# Designing a nanobody against a halobacterial output domain

The target is a halobacterial output domain-containing protein from Halorientalis, possibly just one domain of it. The site is mostly β-sheet, with neighboring helix and loop residues.

Target sequence: MTPPDDREVAYDAETGTYRTSYDPSTQNPSIRVLEAVGAVRDAEPTTLDPLDEYVDPDALDHVFGPTTEKSGVHGSLSFNYEGLLVVVHSDGEIELREQV

Starting nanobody: QVQLQESGGGLVQAGGSLRLSCAASGRTISDFSMGWYRQAPGKEREFVATILYDGSTEYADSVKGRFTISRDNAKNTVYLQMNSLKPEDTAVYYCAAHDSRRGAFLIDDPESYDYWGQGTQVTVSS

The predicted pose of the binder on its target:
């Protein structure tokens, strides 16, 4: 059995939402956002617009990525990227919605 | 500019319900992500709920399943339906707006919101 692919992006047709996750204790969300958007757009992440034109990826990773001393980070960050509304949650959920 | 005015607060028994309204004027709320925050005496202002400009919703864990945010673009109004109220829900509730054209924002950081209402008191008695 292959290991679960937590990079997989699932589509919820009832809400029109693509959903994926990252592990906030070990992974930077900026990388996962690029991978997830690439999957939704059927594009290699390197062909996407630079993420830093839409959100500060170092700030995103600092607030929502692995920390060495801080705990209890709660929150969600929203931004537009590649025609999607992206929401990153501190619990490791990422949502992507087509802009209509 | 946008002006926000909350209403619907009051005194309610634990287990009861209230519906808060936030009427906006100046601009249409369809251009905004709209949120509710609350502040209890001696505490920091706390995120409650946000409805993003595309209609998707986010809630604080403490209110999930009990509170529902919604909006009516035709009335330029955002609502917070509060059910199963508890004494710890006692606070001044503020409506806030983030202009969706300003790019990224932290949904549960009050500094990310551009406009604020004056607040409405909700008191939940045991």

Numbering is sequential along each chain, not an antibody scheme. The nanobody's CDR2 (positions 52 to 58 here) faces target Asn80, Leu85, His89, Glu95, Arg97 and Gln99. Its CDR3 (104 to 108 here) pairs backbone to backbone with the target strand carrying Ser76 and Ser78. Every swap is in the nanobody. All structures and binding effects here are computed, not measured.

## 1. Glu58Thr + Leu106Ile

The Glu58Thr + Leu106Ile mutant is expected to be a weaker binder than the start. Glu58 hydrogen-bonds to target His89, while Leu106 rests against target Phe64 and Leu77. Both replacements are β-branched and may fit differently, but the mutant cannot be placed reliably and neither swap can be blamed alone.

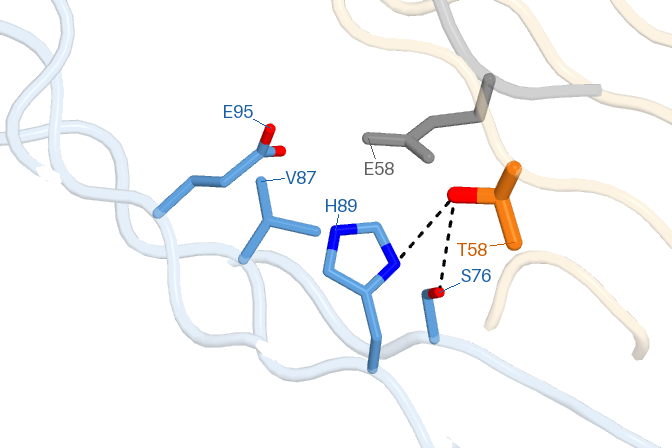
Glu58Thr near target Ser76, Val87, His89 and Glu95, with the old side chain gray, the new one orange and target residues blue. Dashes in these pictures mark polar contacts in a single prediction; some don't hold up in repeat predictions, and the text doesn't count them.

## 2. Glu58Tyr

Glu58Tyr is predicted to be advantageous, giving a new best design so far. The glutamate sits close to the like charge of target Glu95. Tyrosine instead lies against target Val87, His89 and Glu95 and hydrogen-bonds to Glu95 and Arg97, probably trading repulsion for packing and polar bonds. In CDR3, Phe105 gains contact with target Ser78, while Ala104 loses target Val55.

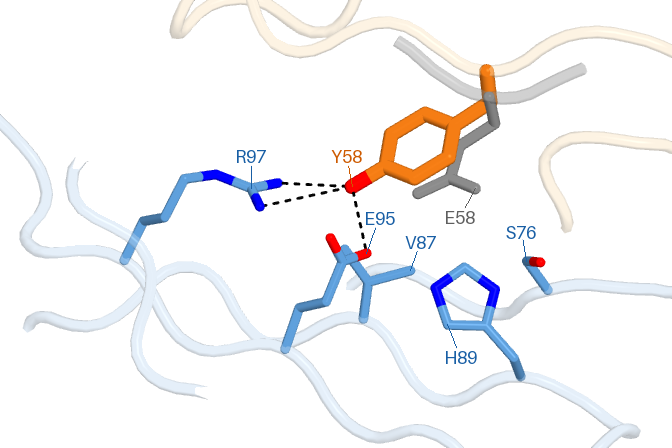
Glu58Tyr with target Val87, His89, Glu95 and Arg97.

## 3. Ser56Trp

Adding Ser56Trp is expected to give a weaker binder. Serine hydrogen-bonds to target Arg97, whereas tryptophan only leans on Arg97 and Thr15. The extra surface apparently does not repay the lost bond, even with nanobody Ala104 touching target Val55 again.

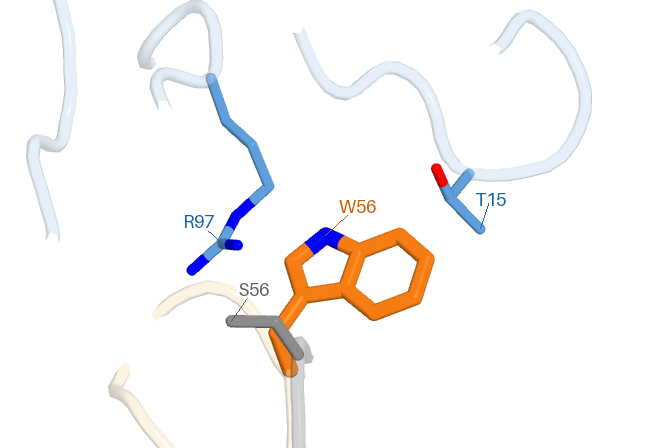
Ser56Trp beside target Thr15 and Arg97.

## 4. Tyr53Leu

Tyr53Leu is predicted to be severely damaging. Tyrosine covers target Leu85 and hydrogen-bonds to Asn80 and Gln99. Leucine is hydrophobic too, but its side chain cannot make those bonds. That is a plausible cause, though there is no dependable model of the mutant complex.

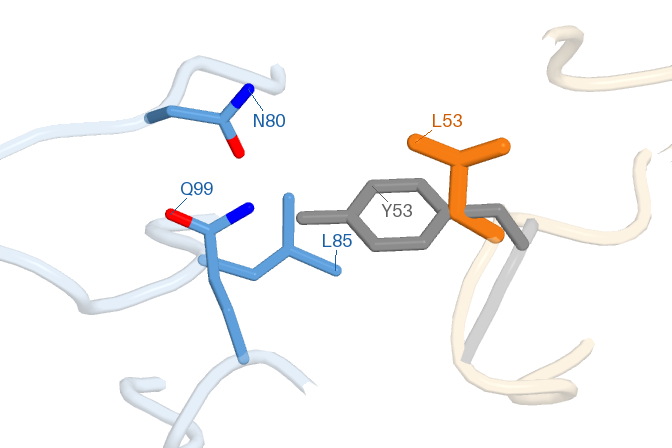
Tyr53Leu with target Asn80, Leu85 and Gln99.

## 5. Ser56Asp

With Ser56Asp, the nanobody is expected to be a much weaker binder. Serine's hydrogen bond to target Arg97 could in principle become a salt bridge, but no convincing complex emerges. Nanobody Asp54 already pairs with that arginine, so a second carboxylate may crowd like charges together.

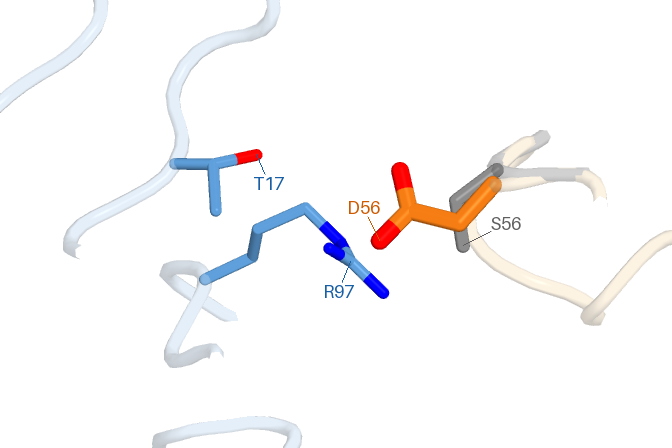
Ser56Asp laid onto the earlier design's pose, near target Thr17 and Arg97.

## 6. Tyr58Trp

Tyr58Trp is predicted to be highly damaging. Tryptophan keeps an aromatic face for target Val87 and His89, but it is bulkier and lacks the hydroxyl that suits target Glu95 and Arg97. Its placement is uncertain, but the outcome suggests that aromaticity alone is not enough.

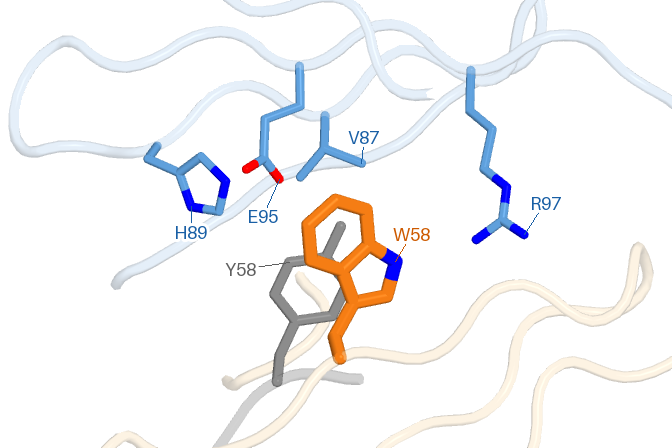
Tyr58Trp among target Val87, His89, Glu95 and Arg97.

## 7. Tyr58Arg

A much weaker binder is expected from Tyr58Arg. Tyrosine bonds to both an acid and a base on the target, Glu95 and Arg97. Arginine could attract the first but repel the second, and it gives up the ring. Without a trustworthy complex, this remains an inference.

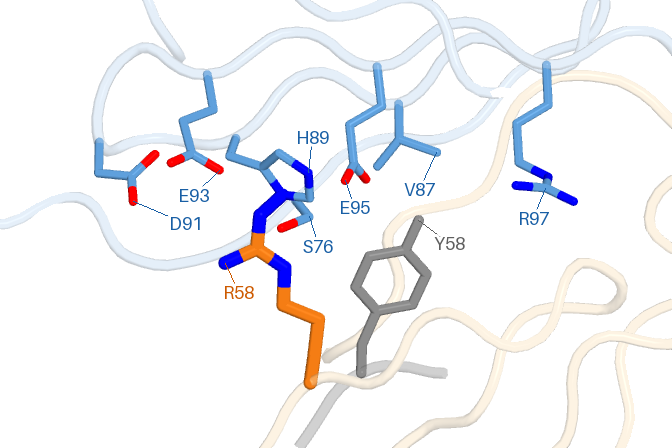
Tyr58Arg with target residues including His89, Asp91, Glu93, Glu95 and Arg97.

## 8. Asp54Glu

The Asp54Glu swap is predicted to be very damaging. Aspartate sits against target Leu85 and forms a salt bridge with Arg97. Glutamate has the same charge, yet the mutant finds no well-defined position. One extra methylene may carry the carboxylate past its partner.

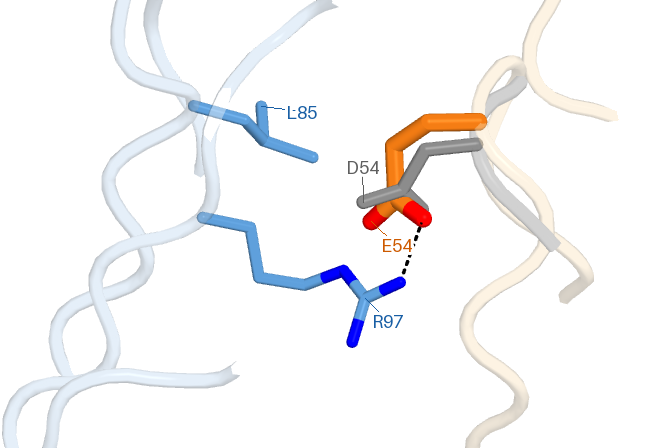
Asp54Glu beside target Leu85 and Arg97.

## 9. Ile107Lys

Ile107Lys is expected to make a far weaker binder. Isoleucine pairs its backbone with target Ser76 and lies over Ser76 and Ser78. A flexible, charged lysine may support this strand pairing less well, though its own contacts cannot be assigned.

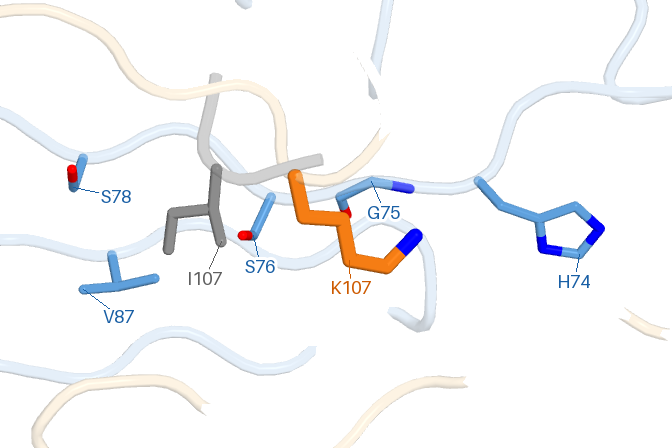
Ile107Lys near target His74, Gly75, Ser76, Ser78 and Val87.

## 10. Phe105Leu + Ile107His

Together, Phe105Leu + Ile107His are predicted to be advantageous, and both join Tyr58 in the best design so far. The backbone bonds to target Ser78 and Ser76 survive. Leu105 gives up phenylalanine's packing on Ser78, but His107 touches target Ser76, Leu77 and Ser78 and adds a hydrogen bond to Ser78.

A polar ring plausibly suits this serine-rich surface, although neither swap is tested alone. Elsewhere, nanobody Tyr53 gains packing against target Asn80, and Asp108 loses its hold on target Gly75 and Ser76.

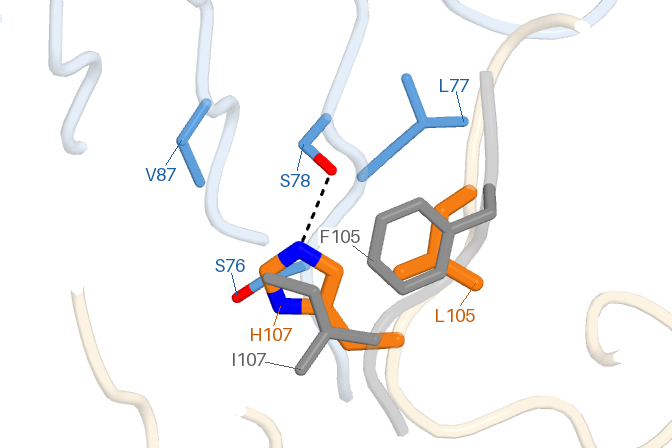
Phe105Leu + Ile107His with target Ser76, Leu77, Ser78 and Val87.

## 11. Ala104Leu

Ala104Leu is predicted to be strongly damaging. Alanine tucks against target Val55 and Leu77. Leucine contacts target Phe64 and Leu77 instead, and the nanobody docks differently, which suggests that the original arrangement has no room for it.

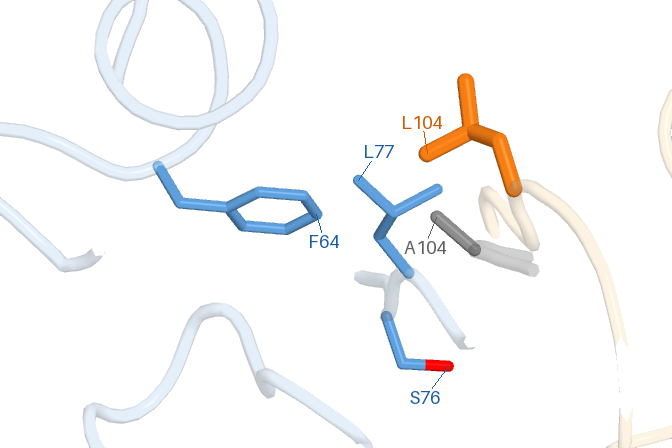
Ala104Leu near target Phe64, Ser76 and Leu77, with the old binder laid onto the new pose.

## 12. Tyr53Trp + Leu105Pro

The Tyr53Trp + Leu105Pro mutant is expected to be a much weaker binder. Tyr53 fits against target Asn80 and Leu85, and Leu105 pairs with the backbone of target Ser78. Proline lacks the amide hydrogen used in strand pairing, and tryptophan may be too large. No reliable complex forms in the model, and either swap could be responsible.

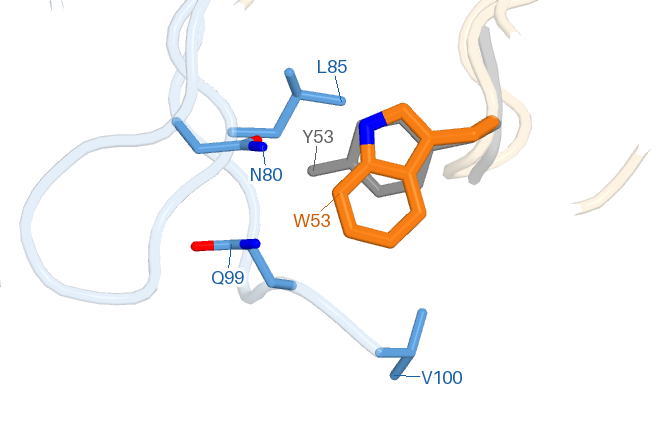
Tyr53Trp laid onto the earlier design's pose, with target Asn80, Leu85, Gln99 and Val100.

## 13. Tyr58Phe + Ser100Phe

Tyr58Phe + Ser100Phe is predicted to be damaging. Phe58 still covers target Val87 and His89 but loses the hydrogen bonds to Glu95 and Arg97. CDR3 position 100 only grazes target Asn80 with either side chain, and nanobody Ala104 gains contact with target Phe79. The missing Tyr58 hydroxyl is the likelier cause, though the pair does not isolate it.

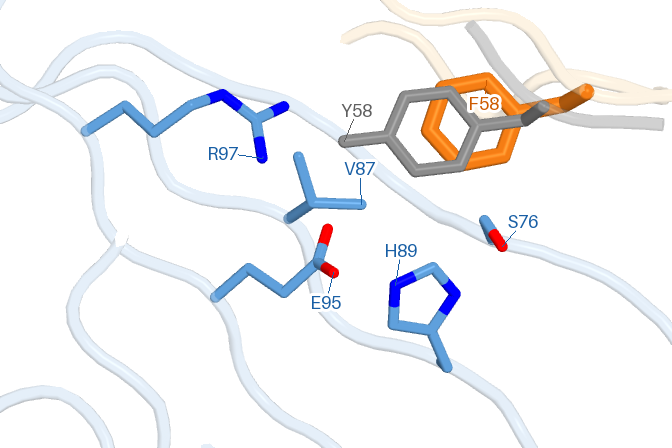
Tyr58Phe with target Val87, His89, Glu95 and Arg97.

## 14. Tyr58Lys + Leu105Phe

Combining Tyr58Lys + Leu105Phe is expected to yield a far weaker binder. Lysine removes the ring that lies on target Val87 and His89, while Phe105 restores the starting residue opposite target Ser78. The earlier Tyr58Arg result casts suspicion on lysine, but two swaps and an unresolved complex leave the cause open.

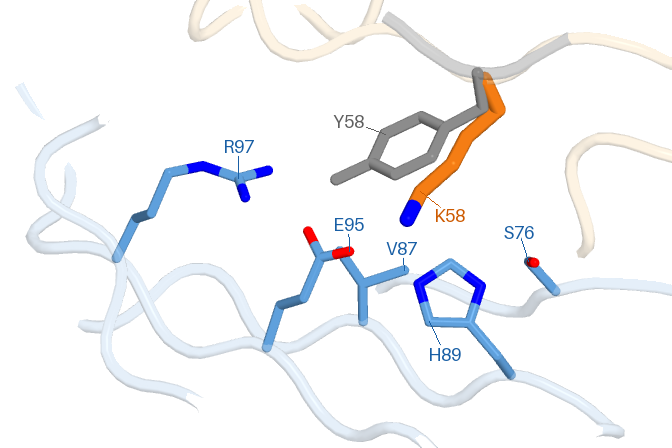
Tyr58Lys laid onto the earlier design's pose, near target Val87, His89, Glu95 and Arg97.

## 15. Asp54Met

Asp54Met is predicted to be severely damaging. Methionine touches target Leu85, Arg97 and Gln99, and its backbone hydrogen-bonds to Arg97. However, the salt bridge is gone, as is the bond from nanobody Tyr58 to Arg97. Taken with Asp54Glu, this suggests that both charge and length matter here.

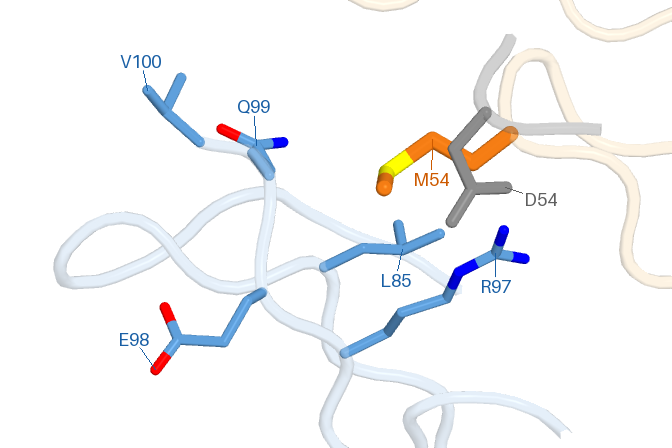
Asp54Met with target Leu85, Arg97, Glu98, Gln99 and Val100.

## 16. Asp108Asn

Asp108Asn is expected to give a stronger binder and is carried into the best design so far. At this stage, aspartate only brushes target His74 and Gly75. Asparagine settles against Gly75 and hydrogen-bonds to the backbone of target Ser76, recovering contacts lost in mutant 10. A neutral amide, able to donate as well as accept, probably suits exposed backbone better.

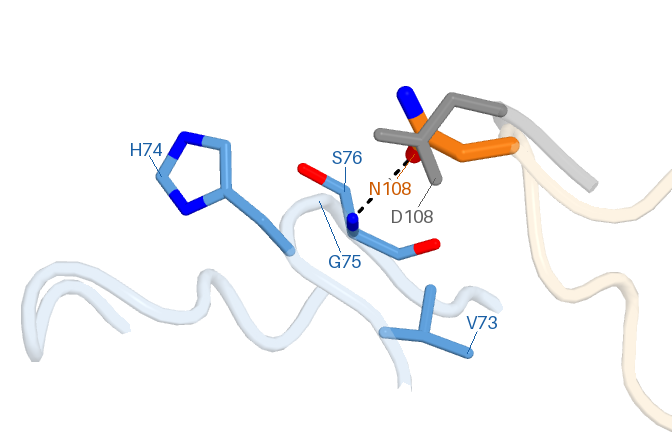
Asp108Asn beside target Val73, His74, Gly75 and Ser76.

## 17. Ser56Phe + Leu105Val

The pair Ser56Phe + Leu105Val is predicted to be damaging. Phe56 exchanges the hydrogen bond to target Arg97 for packing on Thr15 and Arg97, as tryptophan does. Val105 keeps the backbone bond to target Ser78. Nearby, His107 loses target Leu77 and Ala104 gains target Phe79. The parallel with Ser56Trp points toward position 56, but valine may contribute.

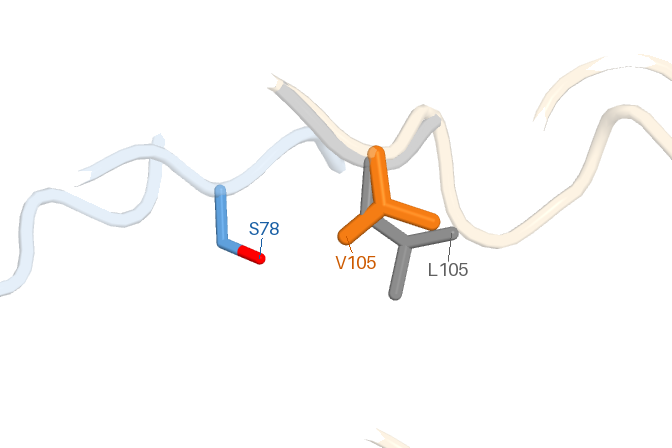
Leu105Val opposite target Ser78.

## 18. Leu105Thr + His107Arg

Leu105Thr + His107Arg is expected to produce a much weaker binder. Both original residues pair with the target strand, and histidine adds its own bond to target Ser78. The mutant's binding geometry is unclear. As with Ile107Lys, a long cation may fit poorly, though threonine's share cannot be separated.

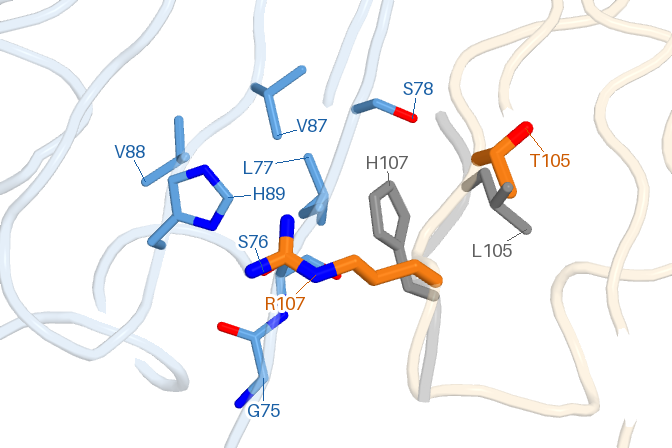
Leu105Thr + His107Arg laid onto the earlier design's pose, with target Gly75 to Ser78 and Val87 to His89.

## 19. Leu52Val

Leu52Val is predicted to be highly damaging. Leucine spans target Ser78 and Leu85, while the shorter valine reaches only Leu85. Nanobody Tyr53 also loses its packing on target Asn80, and a new bond from His107 to target Ser76 does not appear to compensate. Leucine's reach probably helps fill the space between the two binding loops.

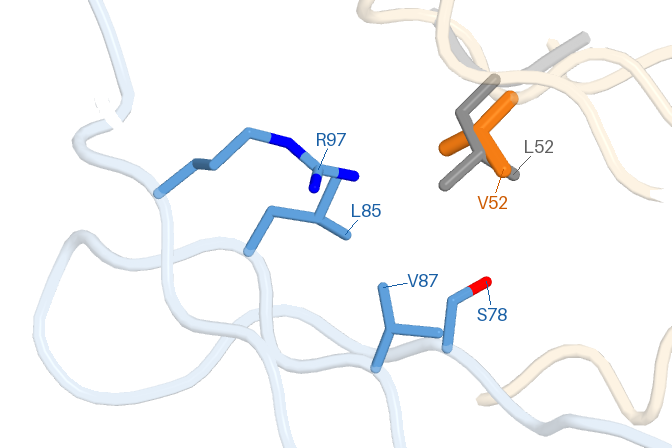
Leu52Val with target Ser78, Leu85, Val87 and Arg97.

## The best design and what this target wants

The overall best is mutant 16, carrying Glu58Tyr + Phe105Leu + Ile107His + Asp108Asn. It is expected to be a much stronger binder than the start, and its interface is modelled with confidence.

Final nanobody: QVQLQESGGGLVQAGGSLRLSCAASGRTISDFSMGWYRQAPGKEREFVATILYDGSTYYADSVKGRFTISRDNAKNTVYLQMNSLKPEDTAVYYCAAHDSRRGALLHNDPESYDYWGQGTQVTVSS

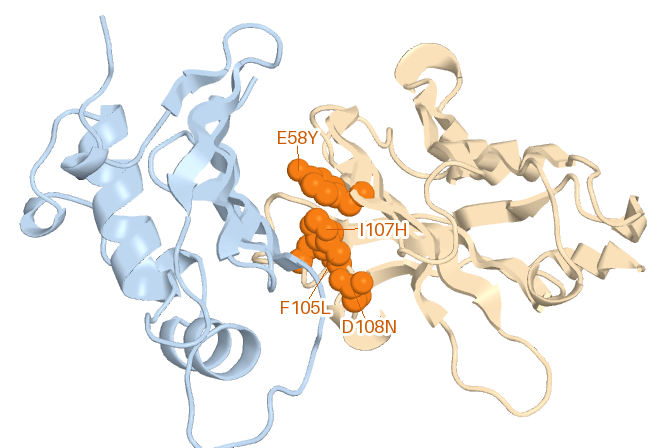
The whole final complex, with the target pale blue, the nanobody pale orange and side chains that differ from the start as orange spheres.

In CDR2, the predictions favor surrounding target Arg97 with well-fitted polar partners: a short acid at 54, a small hydroxyl side chain at 56 and tyrosine at 58, which also bonds to target Glu95 and covers Val87 and His89. Nanobody Leu52 and Tyr53 supply packing on target Leu85, with the tyrosine bonding to Asn80.

In CDR3, they favor backbone pairing from positions 105 and 107 to target Ser78 and Ser76, best with leucine and histidine together. A small Ala104 and a hydrophobic Leu106 lie against target Leu77, and a neutral amide at 108 meets the target's backbone.

The predictions argue against charge or extra bulk at 58, aromatics or aspartate at 56, a longer or uncharged residue at 54, and long cations at 107. They also disfavor shortening Leu52, replacing Tyr53 or enlarging Ala104. On this surface, added bulk tends to be a poor exchange for a well-placed hydrogen bond or salt bridge.